# A nanobody against a Microbacteriaceae glutaminase

The surface covered by this nanobody was a patchwork of helices, strands and loops on a glutaminase from Microbacteriaceae, where charged side chains lay among hydrophobic ones. Nothing here was measured: all structures and effects on binding were predicted by computation.

Target sequence: MDETPSEQVRRLVARSIEALEAQNVHDEALGVMREPRGFSVFKTAPMIVPAGRAWRLGVLLVDRSGGVYETGDVTRAIEPLRAVTNRSAEAEARRDDRRAAARGKFPEGEVVNHRYAPLALDDESLAAGSGPLEVRDGAVVVHWDRSSPGRGVSTLDRYLADRVSVLTLD

Starting nanobody: QVQLQESGGGLVQPGGSLRLSCAASGDIDSILEAGWYRQSPGKQRELVATIRSQSRIVHVYSVKGRFTISRENAKNAWYLQMNSLKPEDTGVYYCHALLDNGKFSWGQGTQVTVSS

Structure prediction before any mutation:
């Protein structure tokens, strides 16, 4: 009964990967923004370049090697339609991300995660809090409700089990 | 921003059926994933079902075979067909959307009560 928090995370992530692989669950692309380069009219356009693949499990991304990330932004590799009405800064930033992903070498329409952050999973980091993860009473918990007035908290065990189950085919 | 409005809740006897609807408005192009959560008294919200594309329907294991999610993109709406309802399905049902900035948008909730 002396599993450390880091050992707990590794075990639960491995269980999740096994379940996702057994059902051939579709993963999503990871991408990294390549900054514009050049001068004046020769400046390259922003592009999101491929950087691997992961399953998106709510607020977490999990890759096949056991890497865990906090989700960032999600876009699609498809050129946006020319809209004439919606001009908010947020809407324009979203369209810029789609253009950047469309310039990348992704399949058309691919779901692309970017601005995600790797999580430190050693015992010291988990004890101090690692993104949405922290230790409570010896168990790792996930703060999964970033958008709601009340904060949602689940054990990592329950959180991953629920998220894997919603990705299984019926 | 995206606004969500649920409808279709109500009181039903065990074994009965209900169909919940969620209508979305606002910046609907930002919606990547649509779904439903529920909250029973004294419990936290739990995931019921999500749908990422027209060809993919996923459910939480506890409701597999009884609840079906579907999405109608032309109407910016998605639905939860709830069959074989049990008293433990009682709770407030919230539609939700995962947006392309990683944030969730939530509806106000609709009450489902299953009792004899």

Numbering runs sequentially along each chain and follows no antibody scheme. Each trial made one replacement in the template, meaning the best design up to that point.

## The CDR2 and CDR3 binding loops

The first trial, H59V, replaced a CDR2 histidine that only grazed target S165 and V166. It was predicted to be strongly deleterious. The variant could not be placed reliably on the target, a larger effect than those faint contacts explained.

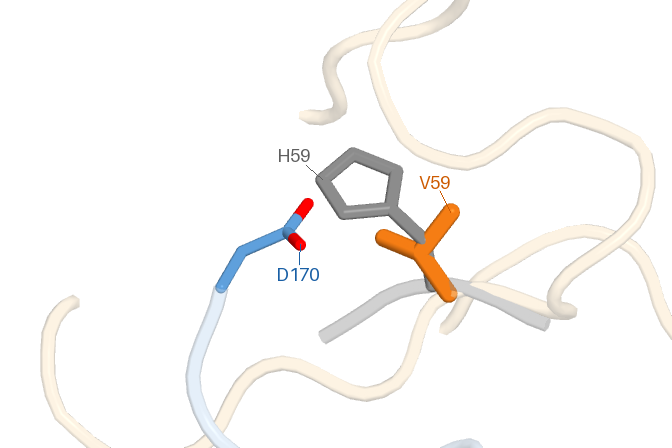
H59V laid onto the template's pose near target D170, with the old side chain gray, the new one orange and the target blue. The close-ups each come from a single predicted structure, whose polar contacts are dashed; the text goes by what most predictions agree on, which may be fewer bonds.

R52P removed a CDR2 arginine that formed a salt bridge with target E28 and a hydrogen bond to the backbone of target R56, despite that residue's positive charge. The calculation disfavored it, and no dependable pose emerged. Proline can supply neither interaction and also restricts the backbone, either of which may have mattered.

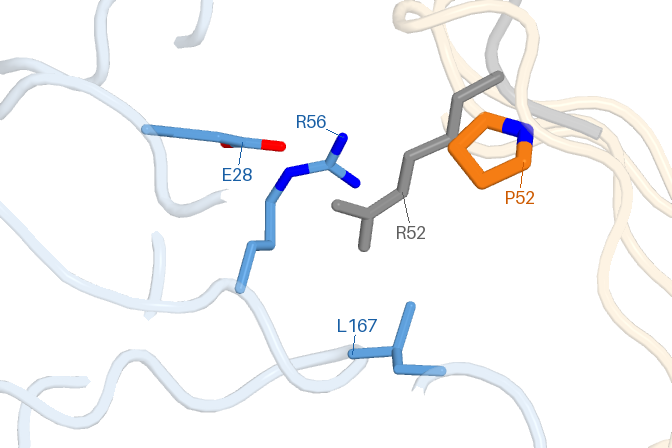
R52P with target E28, R56 and L167.

In CDR3, D100I changed an aspartate that hydrogen-bonded backbone to backbone with target V74 and lay against target R94 in a salt bridge. The variant was expected to be a much weaker binder. Its placement was uncertain, but a bulky, wholly nonpolar side chain may have fitted this partly polar site poorly.

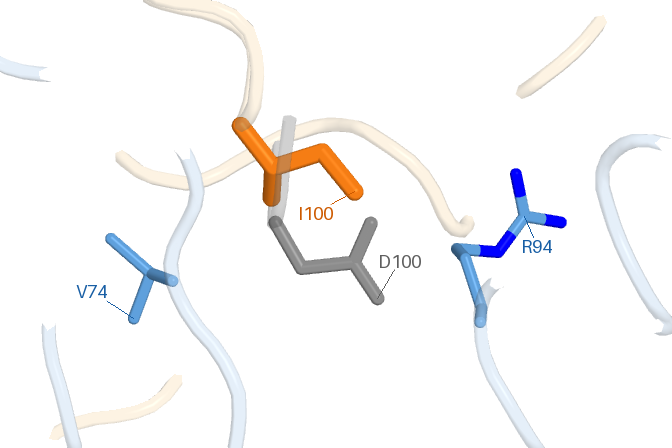
D100I with target V74 and R94.

R56W altered the binder's own R56, a CDR2 residue that brushed target H26. This replacement was strongly disfavored. No convincing complex was found, and the light original contact offered little explanation.

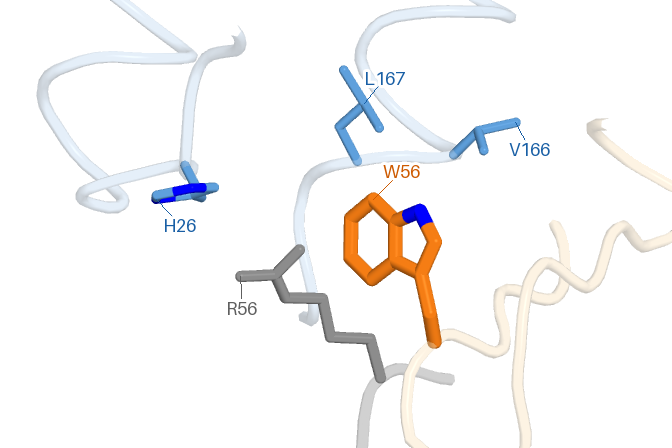
Binder R56W with target H26, V166 and L167.

## CDR3 beside target T71 and R146

G102S added a side chain to a glycine whose backbone hydrogen-bonded to target R146. It was predicted to be highly beneficial and entered the template. The serine rested against target T71 and hydrogen-bonded to it and to the backbone of target G72, while the R146 bond and the packing of binder L47 on target R163 disappeared. A small hydroxyl group probably reached polar partners that glycine could not.

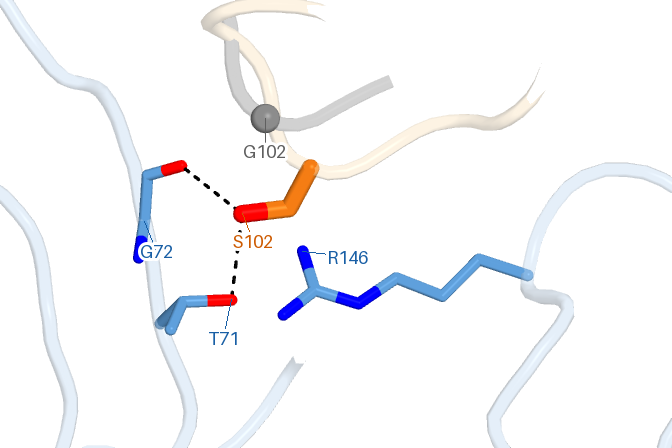
G102S with target T71, G72 and R146.

S102Q lengthened the side chain that engaged target T71 and G72. Against the new template, the calculation strongly disfavored it. Glutamine kept a hydrogen bond to T71 and packed against T71 and target R146, and binder R45 gained contact with target W144, but the G72 bond was gone. Serine's short reach seemed to matter more than added packing.

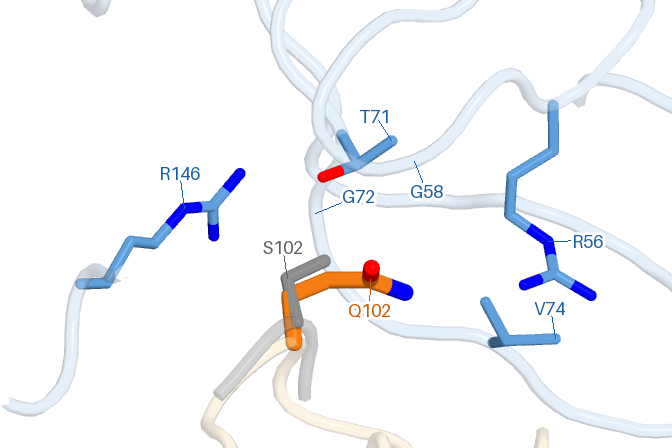
S102Q with surrounding target residues, including T71, G72 and R146.

## CDR1 and CDR2

L32R put a charge in place of a CDR1 leucine that nestled against target R56 and V74. Much weaker binding was predicted, and the variant had no reliable pose. Arginine plausibly spoiled a hydrophobic contact while bringing positive charge close to target R56.

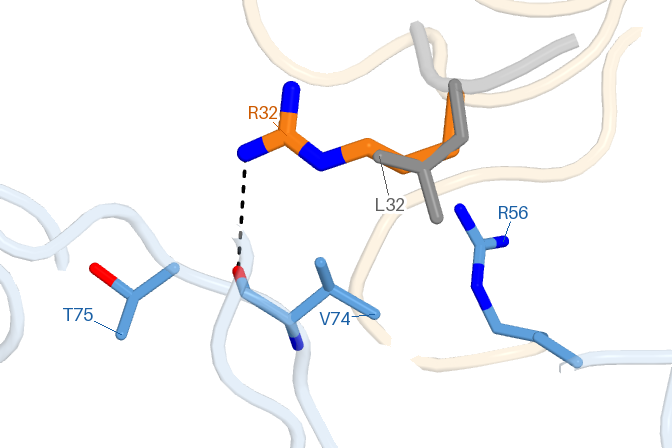
L32R with target R56, V74 and T75.

R52N shortened the arginine that bonded to target E28 and the target R56 backbone and, in this template, also leaned on target L167. The replacement was predicted to be deleterious. Asparagine found no lasting partner, and binder E33 lost its salt bridge to target R56. Since asparagine lacks proline's rigidity, the missing arginine looked like the common cause.

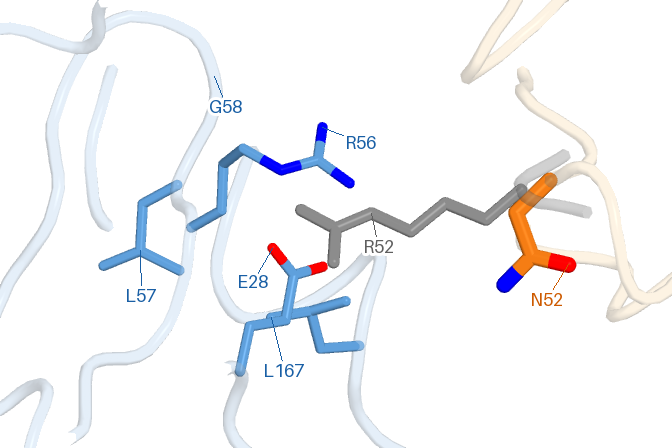
R52N with nearby target residues, including E28, R56 and L167.

S53D introduced an acid at a CDR2 position with no persistent target contact. Its predicted effect was neutral, and serine stayed. The aspartate just reached target R76, and binder W106 gained packing with target D145, but these contacts apparently added little.

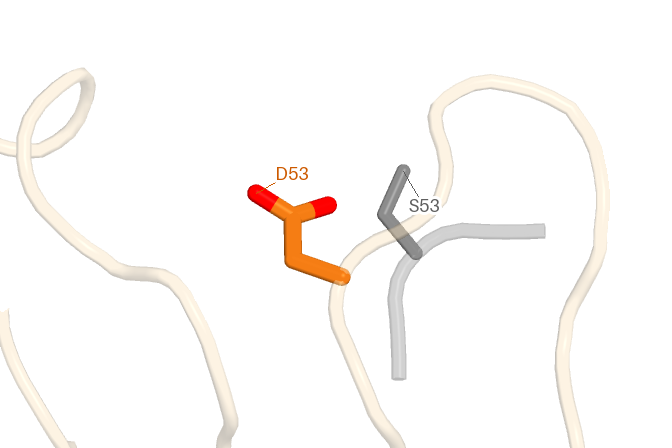
S53D, with no target residue near enough to be drawn.

V58A trimmed another CDR2 residue that lacked a regular partner on the target. The calculation showed no clear preference, so the template kept valine. Alanine settled against target V166 while binder Y37 lost its hydrogen bond to target R163, changes that may have offset each other.

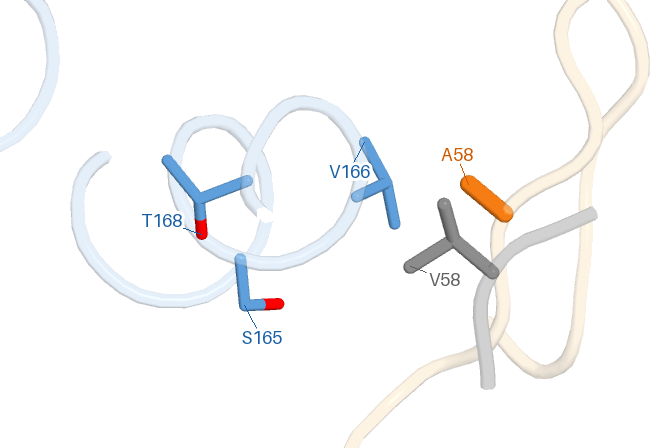
V58A with target S165, V166 and T168.

## Side-chain and backbone contacts of CDR2 and CDR3

S102E replaced the serine bonded to target T71 and G72 with glutamate. This was predicted to be strongly deleterious, leaving no trustworthy pose. Together with the glutamine result, it suggested that long side chains did not suit the site, whether charged or not.

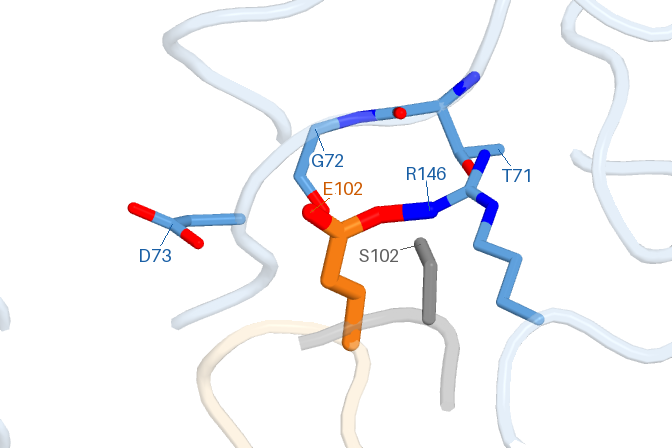
S102E with target T71, G72, D73 and R146.

R52S exchanged the arginine contacting target E28, R56 and L167 for a small polar residue. A weaker binder was expected. Serine made no sustained contact, binder Y37 lost its bond to target R163, and binder T50 left target V166. New contacts from binder Q54, S102 and W106 to target R76, R146 and D145, respectively, did not compensate. Position 52 probably needed arginine's length and charge.

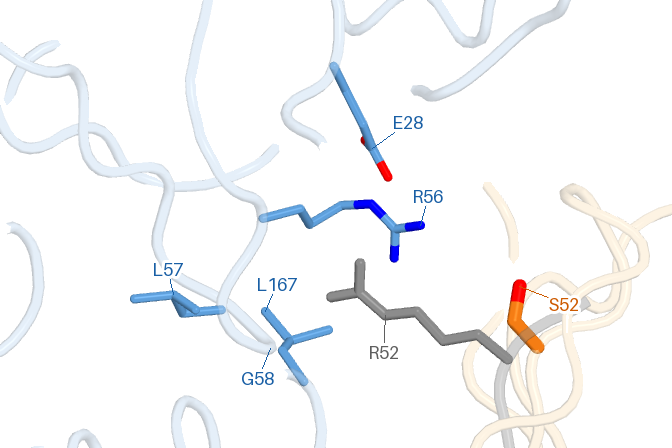
R52S with neighboring target residues, including E28, R56 and L167.

F104M changed a CDR3 phenylalanine that lay against target W144 and hydrogen-bonded through its backbone to target S147. It was predicted to be neutral and was not retained. Methionine preserved the W144 packing, although the S147 bond and a salt bridge from binder E46 to target R158 were lost. A flexible hydrophobic side chain could apparently stand in for the ring.

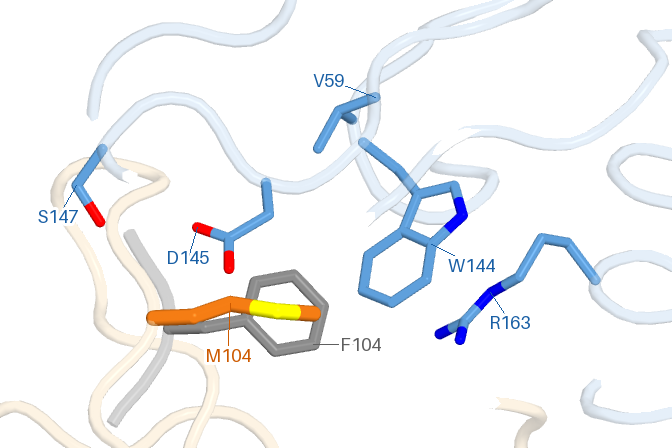
F104M with target residues including W144, D145 and S147.

V58G removed the side chain of the CDR2 valine, which had no stable hold on the target. The calculation favored it, and it joined G102S in the template. Glycine only skimmed target V166, but framework packing grew, with binder R45 meeting target W144 and binder L47 meeting target D162 and R163. Binder E33 lost its salt bridge to target R56, and binder R52 its contact with target L167. Because alanine had been neutral, glycine's backbone freedom may have been what let the framework settle.

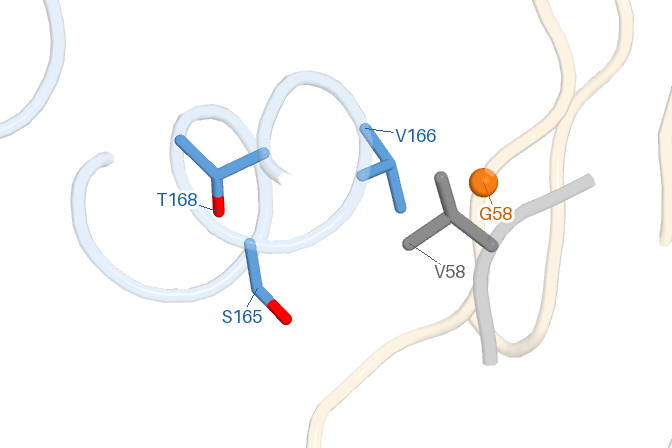
V58G with target S165, V166 and T168.

D100T replaced the aspartate that paired with the target V74 backbone and formed a salt bridge with target R94. The variant was expected to be a stronger binder and became the template. Threonine kept the backbone bond without the salt bridge, so the charge appeared dispensable. Its smaller size and hydroxyl may have distinguished it from isoleucine, though the contacts did not explain its advantage over aspartate.

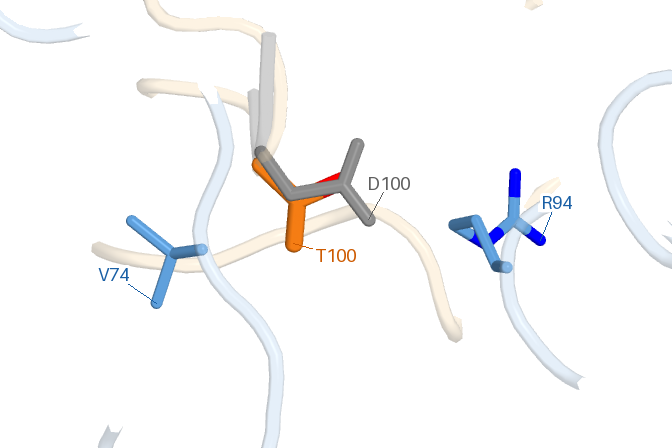
D100T with target V74 and R94.

## The interface as a whole

The best design carried V58G, D100T and G102S, and the calculation strongly favored it over the start. Its interface was predicted with confidence.

Final nanobody: QVQLQESGGGLVQPGGSLRLSCAASGDIDSILEAGWYRQSPGKQRELVATIRSQSRIGHVYSVKGRFTISRENAKNAWYLQMNSLKPEDTGVYYCHALLTNSKFSWGQGTQVTVSS

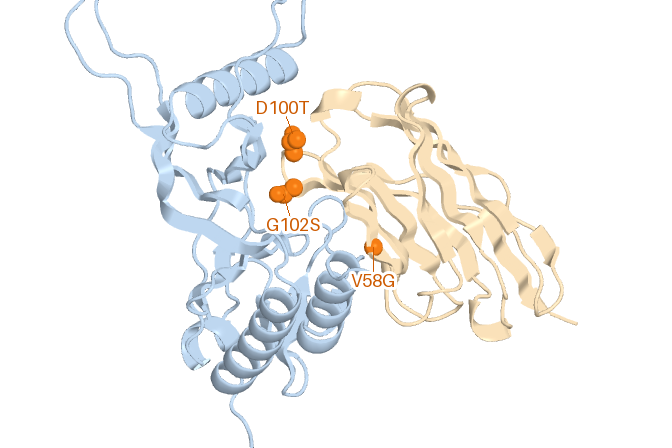
The final complex, with the target pale blue, the binder pale orange and side chains that differ from the start as orange spheres.

In CDR3, the predictions favored a short hydroxyl side chain at binder position 102 for target T71 and G72, threonine at 100 with its backbone paired to target V74, and phenylalanine or methionine at 104 against target W144. In the other binder loops, they favored leucine at 32, arginine at 52 to reach target E28, and glycine at 58. The binder's framework also carried the modelled interface, with Y37, R45 and W106 on target W144 and L47 on target D162, R163 and V166, although these positions were never varied.

The predictions argued against long side chains at binder position 102, isoleucine at 100, arginine at 32 and shorter residues at 52. They also disfavored H59V and R56W, a warning that a light contact did not make a binder residue safe to replace.